# Designing a minibinder against SsrA-binding protein

The binder covers a patch of bacterial SsrA-binding protein where strands expose a tryptophan and a leucine, bordered by loops with accessible backbone groups and by positively charged side chains. All structures and binding outcomes described here are computed, and none is measured.

Target sequence: MSGIKIVAENRKARHDYEIIETFEAGLALTGSEVKSLRAGSCQLKDAYVAFKGNEAYLQKAHISEYKASSYNNHHPERLRKLLLHKHELEKIHGATREKGYSCVPLKVYFKKGWAKVQIALVRGKKRQDKRQTIKKKEAQREMQRQLKKSRR

Starting binder, 66 residues: MRFKSKEEAVEAARKRGVETVARYLRENLTEKQVRKMTKEQLKEMVEYEKRYGSKEVLNSFAPEEE

The two are predicted to dock like this:
């Protein structure tokens, strides 16, 4: 408890999504980003996890410029590499390739001196009827393909 | 277990074969900050550096100055 200092939470994500599984990741940061996080500057509401090659990145997380460091500052929505174990990367990457699944950040915090982000595999609550309709159409299309093949 | 000195932590990083971590500890952290580091945190820093190879990885370790 005393070793964790929460910087930001993504309340929109917790409201909008069903959480499937969570992971703790490190963040690759510039020095000015670290200072801004220490000052409490971080917004996660539009942030998400995307893959480029075999690496995961945190996109659209907003960390404001650190006012005392205008020369060596960072772009607020700079692409930031997530630090995850190989098996975690593979699991998340595989899951996000499935239709209807996403990976989003839930909170950013400091844990015993390390900047960390809790990320989550999620699926949407608000689009439940839409997903059910798509899955029904896909199953029906697959059944029609199989029937066509078996006629021959 | 914490390190008794910054030099001890630097040498521990070199013993693991990662000069990049040793240099980061020497150049970017104060004696006080390094002494707050545990040996397990050094291992994690070395593991991440070996896996990712980026100086920005090392910035993710940012203990409070006091």
């Amino acid at each position: 408890m005393s070793g964790i200092k929460i910087v930001a939470e993504n309340r929109k994500a917790r409201h909008d999504y069903e959480i499937i599984e969570t992971f703790e990741a490190g963040l690759a940061l510039t020095g000015s980003e670290v200072k801004s996080l220490r000052a409490g500057s971080c917004q996660l509401k539009d942030a998400y996890v995307a893959f480029k090659g075999n690496e995961a990145y945190l996109q659209k997380a907003h960390i404001s410029e650190y006012k005392a460091s205008s020369y060596n500052n960072h772009h607020p929505e700079r692409l930031r590499k997530l630090l995850l174990h190989k098996h975690e990367l593979e699991k998340i990457h595989g899951a996000t390739r499935e239709k209807g699944y996403s990976c989003v950040p839930l909170k950013v915090y400091f844990k015993k001196g390390w900047a960390k982000v809790q990320i989550a595999l999620v699926r949407g609550k608000k689009r439940q009827d839409k997903r059910q309709t798509i899955k029904k159409k896909e199953a029906q299309r697959e059944m029609q393909r199989q029937l066509k093949k078996s006629r021959r | 277990m914490r390190f008794k000195s910054k030099e001890e932590a630097v040498e521990a990083a070199r013993k693991r074969g990662v000069e990049t971590v040793a240099r980061y500890l020497r150049e970017n952290l104060t004696e006080k900050q390094v002494r707050k580091m545990t040996k397990e945190q050094l291992k994690e820093m070395v593991e991440y550096e070996k896996r990712y190879g980026s100086k920005e990885v090392l910035n993710s370790f940012a203990p409070e100055e006091e």

Each design is made from the incumbent, the best design so far, and compared with it. Substitutions are always in the binder.

1. What does A62N do in the binder's C-terminal loop? Result: Predicted affinity increases. Like alanine, asparagine rests against target V34 and forms backbone hydrogen bonds with target R38 and G113. Its amide adds a hydrogen bond to R38, while binder S60 gains one to the backbone of target L27. These polar links probably secure the loop, and N62 is carried forward.

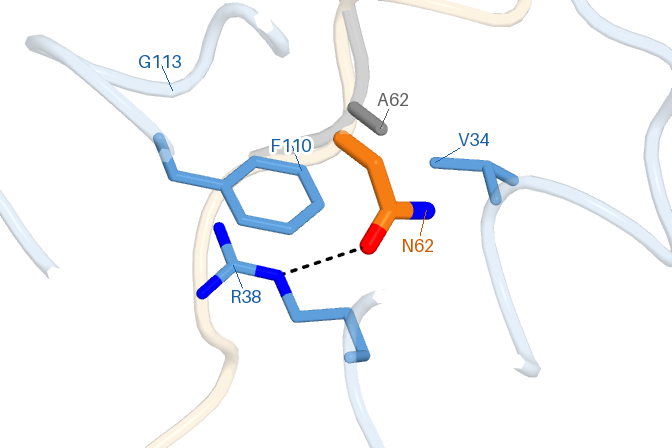
A62N beside target V34, R38, F110 and G113, with the old side chain gray, the new one orange and target residues blue. Each close-up shows one of several predicted models, with close polar atoms joined by dashes; the discussion ignores those that don't recur across predictions.

2. How does F61H, next along that loop, fare? Result: Predicted affinity falls sharply. Phenylalanine lies against target G113 and W114, whereas the histidine variant cannot be placed reliably on the target. A smaller, more polar ring may cover this patch poorly. The incumbent stays.

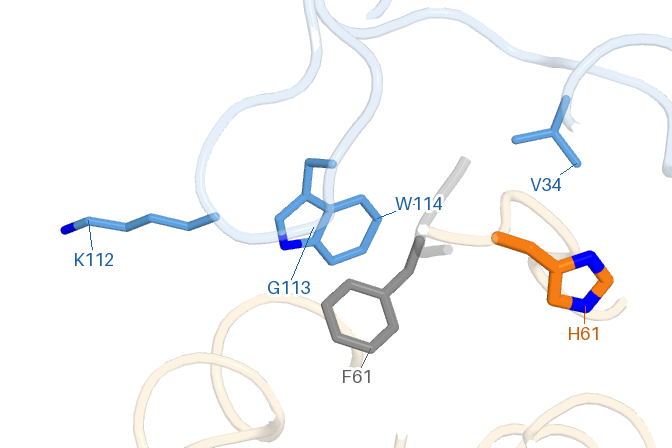
F61H laid onto the earlier design's pose, with target V34, K112, G113 and W114.

3. What about F61I? Result: This is a much poorer predicted binder, and F61 remains. No dependable binding arrangement emerges. Isoleucine is hydrophobic but branched, which suggests that the contact with target G113 and W114 depends on shape as well as nonpolar character.

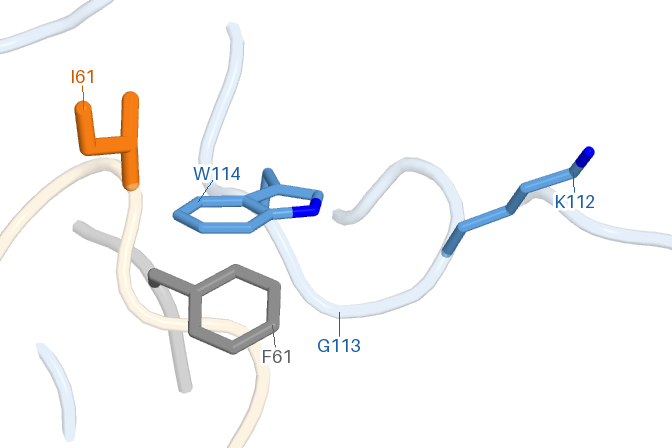
F61I with target K112, G113 and W114.

4. What follows from Q41N in helix 4? Result: Predicted affinity rises, giving a new incumbent. Both amides hydrogen-bond to the backbone of target K112, and binder R51 regains a hydrogen bond to target H85 seen in the starting design. The shorter asparagine may give up less freedom in making the same bond.

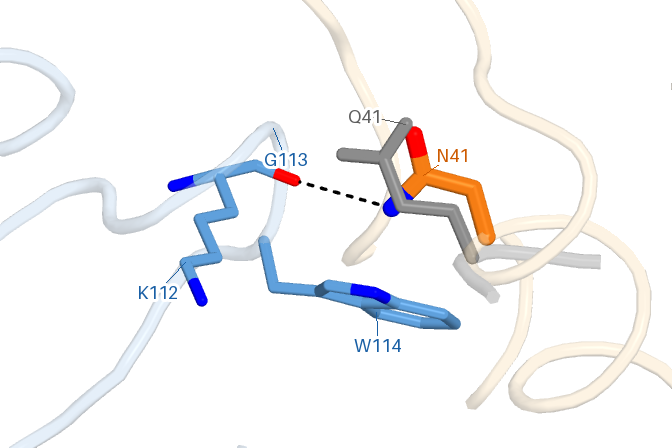
Q41N near target K112, G113 and W114.

5. Does M45L, a turn along helix 4, matter? Result: Predicted affinity is about unchanged, so methionine stays. Either hydrophobic side chain leans on target W114. The bond from binder R51 to target H85 disappears without an evident net cost.

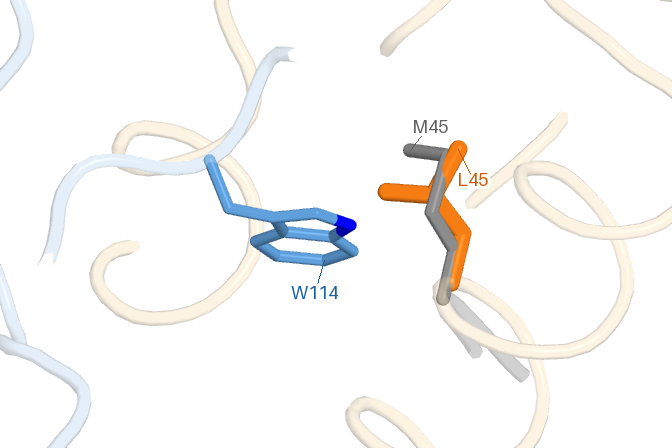
M45L beside target W114.

6. What is the effect of F61Y? Result: Predicted affinity decreases, and the incumbent stands. Tyrosine preserves the contacts with target G113 and W114. Elsewhere, binder Y52 gains contact with target K81, and binder R51 loses its bond to target H85. The added hydroxyl may be awkward to accommodate, though the contacts offer no clear explanation.

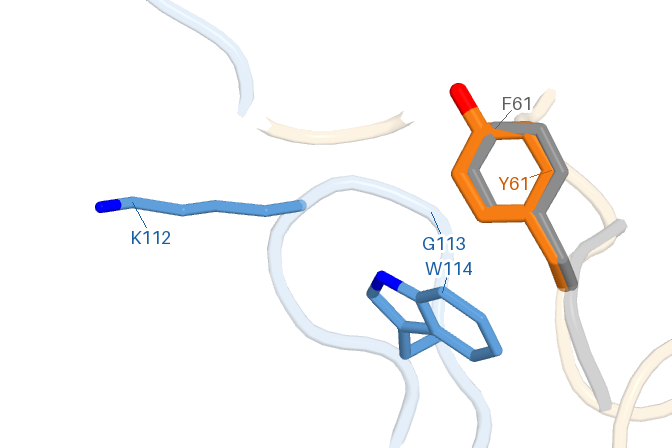
F61Y with target K112, G113 and W114.

7. What happens with N59G in helix 5? Result: It is predicted to be very harmful and is dropped. Asparagine hydrogen-bonds to the backbone of target L29 and sits against L29 and T30. Glycine only grazes target L29 and V34, and binder E56 also loses its packing against L29. Removing the side chain probably costs an anchor and may loosen the helix.

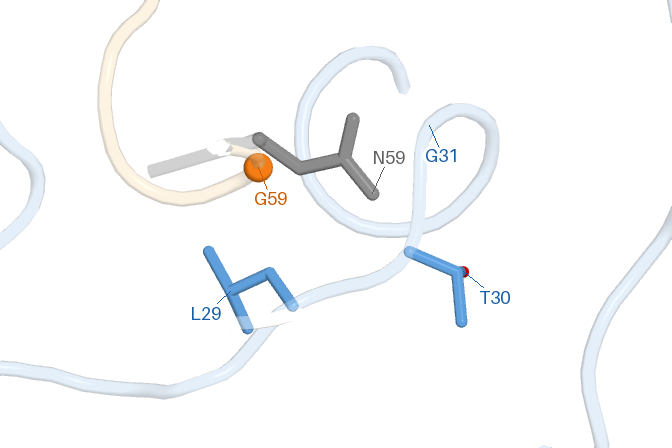
N59G beside target L29, T30 and G31.

8. How does T20S+Y48M compare? Result: The pair is superior by the score, and both are carried forward. Position 20, in helix 2, makes no lasting target contact either way. In helix 4, Y48 touches target L83 and W114 and hydrogen-bonds to target K116, while M48 keeps only the W114 contact. The contacts do not explain the gain, and neither substitution can be credited alone.

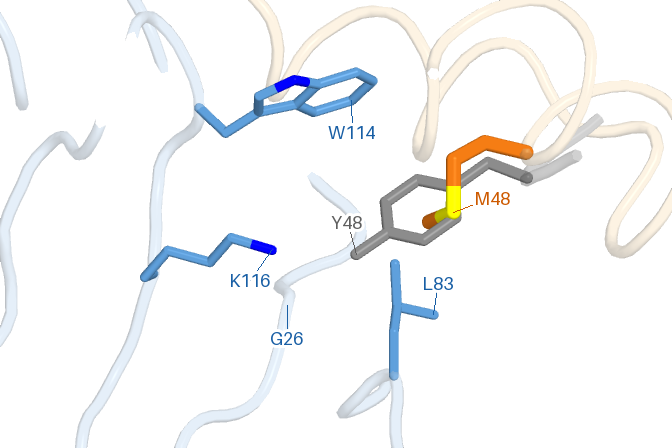
Y48M with target G26, L83, W114 and K116.

9. Does K50R in helix 4 make a difference? Result: Predicted affinity holds about level, and K50 stays. The positive charge is conserved and neither side chain steadily engages the target, which fits a neutral outcome.

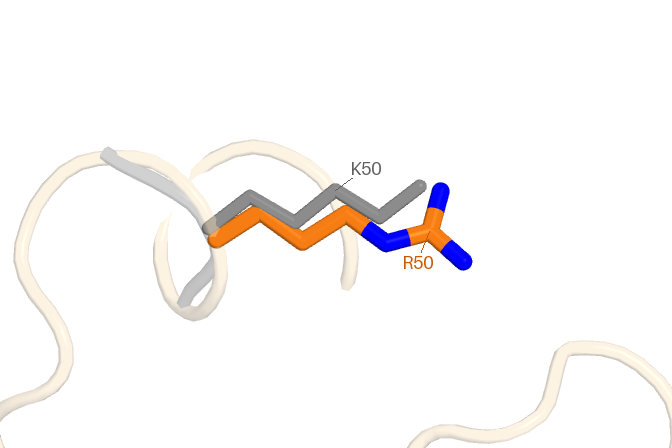
K50R, with no target residue near enough to be drawn.

10. What does E64N do near the binder's C terminus? Result: Predicted affinity decreases greatly. Glutamate forms a salt bridge with target K5 and lies along target R38, but with asparagine the binder's placement becomes uncertain. Losing a negative charge beside these basic residues is a likely cause. E64 is retained.

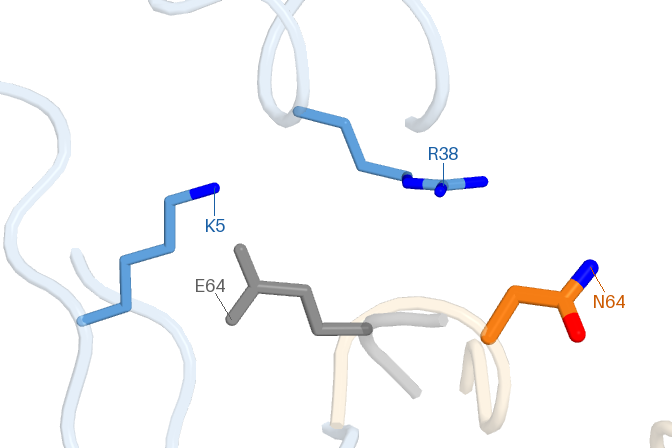
E64N near target K5 and R38.

11. And E64Y? Result: It is far inferior by the score and is discarded. No trustworthy bound structure is found. Although an aromatic ring can stack on arginine, it cannot supply the salt bridge to target K5, again suggesting that charge matters here.

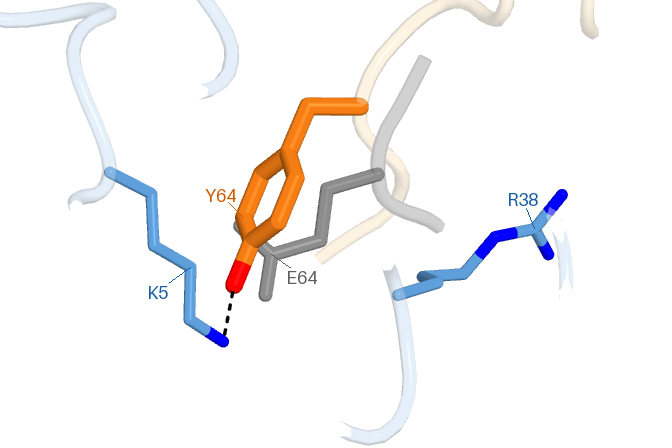
E64Y near target K5 and R38.

12. How does M45L fare in the present incumbent? Result: This time it gives a better predicted binder and is kept. Leucine contacts target W114 just as methionine does. The background differs from that of design 5 by T20S+Y48M, so one possibility is that leucine fits better with methionine a helical turn away at position 48.

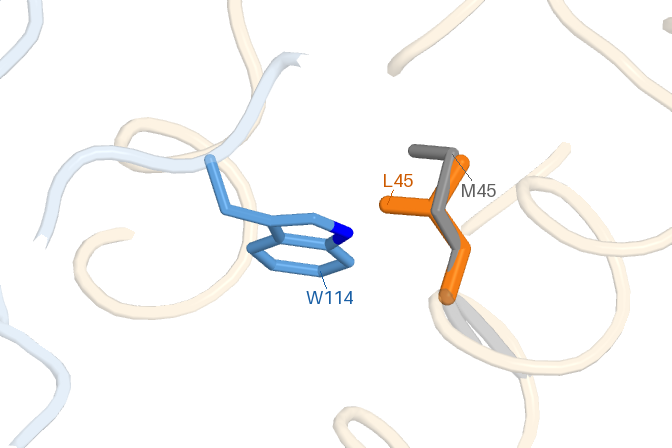
M45L with target W114.

13. What comes of N41Q+E56I? Result: Predicted affinity falls steeply, and neither is adopted. Q41 still bonds to the backbone of target K112. In helix 5, I56 keeps touching target A28 and L29 but lacks glutamate's backbone hydrogen bond with L29 and salt bridge with target R78. Binder E44 and E64 also lose packing against target W114 and R38, respectively. Beta-branched isoleucine may distort the helix, but the pair also undoes an earlier gain, so the blame cannot be apportioned.

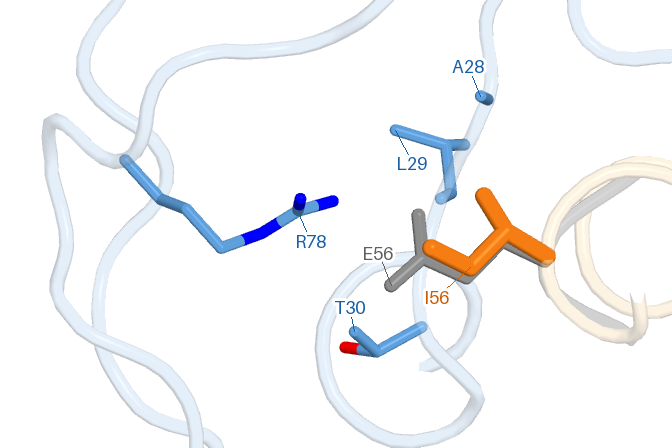
E56I beside target A28, L29, T30 and R78.

14. What is the outcome of R51N+P63K? Result: The pair is predicted to be strongly harmful, and the incumbent holds. Beforehand, R51 in helix 4 hydrogen-bonds to the backbone of target L84, and loop residue P63 brushes target R38 and G113. The variant has no reliable placement. Asparagine may be too short, or lysine may loosen the loop and repel nearby positive charges, but these effects are not separated.

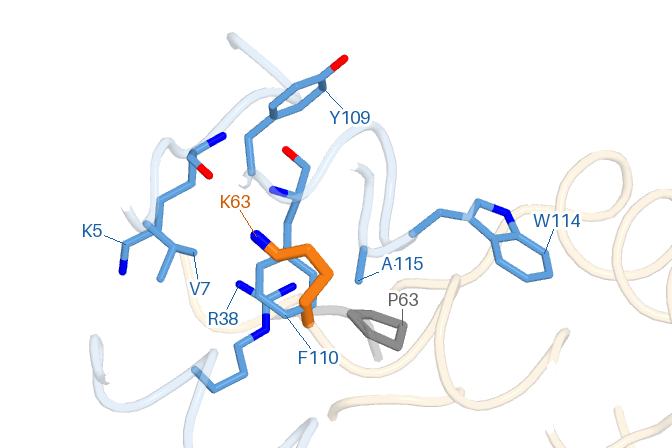
P63K laid onto the earlier design's pose, with target residues including K5, R38, F110 and W114.

15. How does L45Y perform? Result: It makes a far poorer predicted binder, so L45 stays. Leucine fits against target W114, whereas tyrosine leaves the binding geometry unresolved. With methionine and leucine both accommodated, the rigid, bulky ring probably crowds the site.

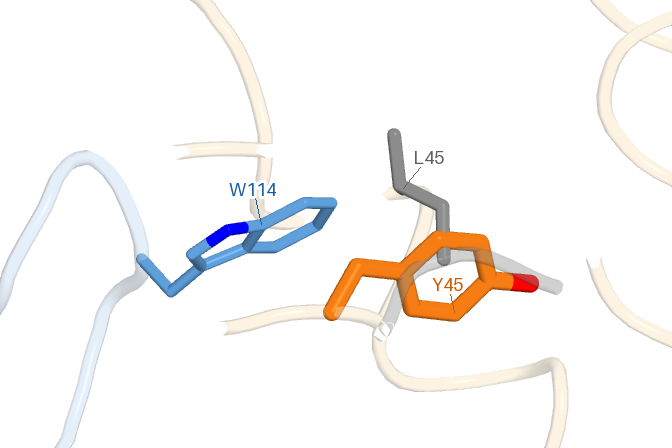
L45Y beside target W114.

16. What does F61W bring? Result: Predicted affinity decreases sharply, and F61 is kept. Tryptophan still meets target G113 and W114 and adds a hydrogen bond to the backbone of target K112. However, binder N41 and S60 lose their bonds to the target backbone at K112 and L27, and binder E64 no longer rests on target R38. The larger ring seems to gain its bond by displacing its neighbours.

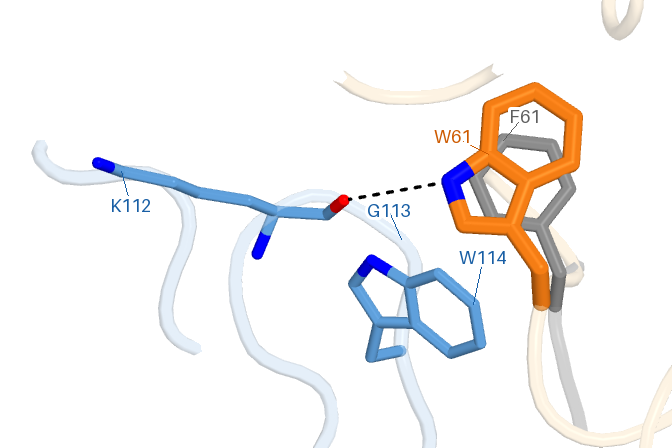
F61W with target K112, G113 and W114.

17. What happens with N59F+S60G in helix 5? Result: The design is greatly inferior by the score and is set aside. F59 spreads over target L29, T30 and G31 but loses asparagine's bond to the L29 backbone. G60 retains the backbone bond with target A115 but loses serine's bond to target L27. Binder Y52 and E64 gain contacts, while N41 and M48 lose theirs. The added packing apparently cannot replace the polar anchors, though neither substitution is tested alone.

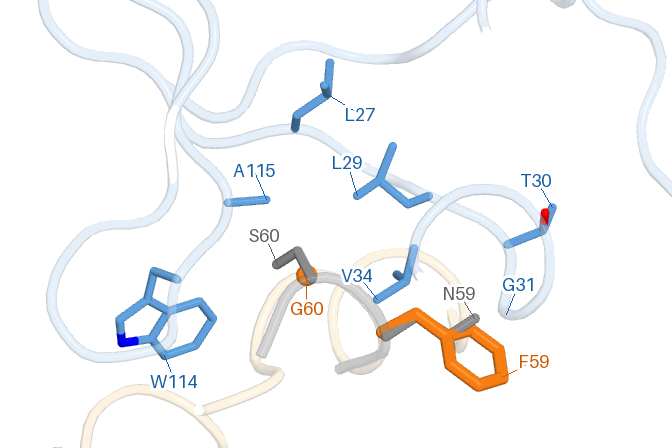
N59F+S60G with target residues including L27, L29, T30, G31 and A115.

18. What does E56M change? Result: It is predicted to be harmless but no improvement, so E56 stays. Methionine preserves the packing against target A28 and L29 and the backbone bond with L29, giving up the salt bridge to target R78. That bridge therefore appears dispensable, and its loss alone is unlikely to explain design 13.

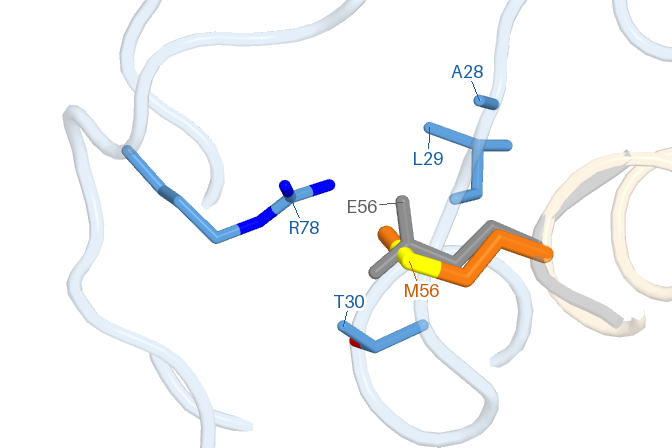
E56M beside target A28, L29, T30 and R78.

The best design overall is design 12, which carries T20S+Q41N+M45L+Y48M+A62N. It is a far better predicted binder than the starting design, and its interface is modelled with confidence.

Final sequence: MRFKSKEEAVEAARKRGVESVARYLRENLTEKQVRKMTKENLKELVEMEKRYGSKEVLNSFNPEEE

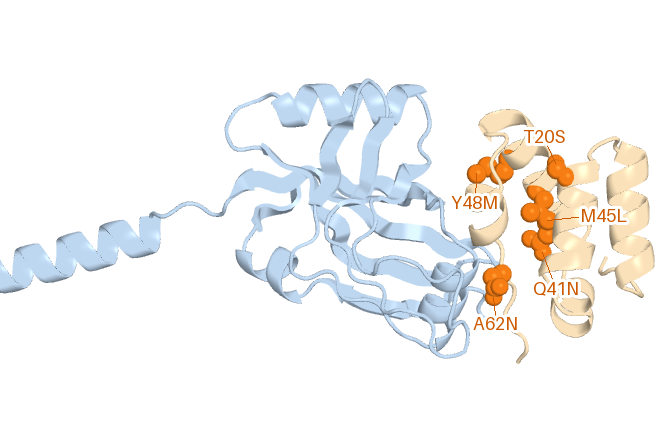
The whole final complex, with the target pale blue, the binder pale orange and side chains that differ from the start as orange spheres.

What does this target want from a binder? The predictions favor closely fitted hydrophobic side chains around target W114: leucine at binder position 45, methionine at 48 (tested only alongside T20S) and phenylalanine at 61, which outperforms histidine, isoleucine, tyrosine and tryptophan. Binder Y52 and V57 cover target L83, although neither is varied.

Around that core, they favor short polar side chains that bond to the target's backbone: binder N41 to K112, N59 to L29 and S60 to L27. Binder R51 reaches the backbone of target L84, but its individual value is untested. At the basic edge, the preferred residues are asparagine at 62, bonding to target R38, and glutamate at 64, pairing with target K5. Position 56 accepts glutamate or methionine, both of which preserve the backbone bond with target L29.

The predictions argue against tyrosine at 45, glycine at 59, replacing F61 and removing the charge at 64, as well as the pairs N41Q+E56I, R51N+P63K and N59F+S60G.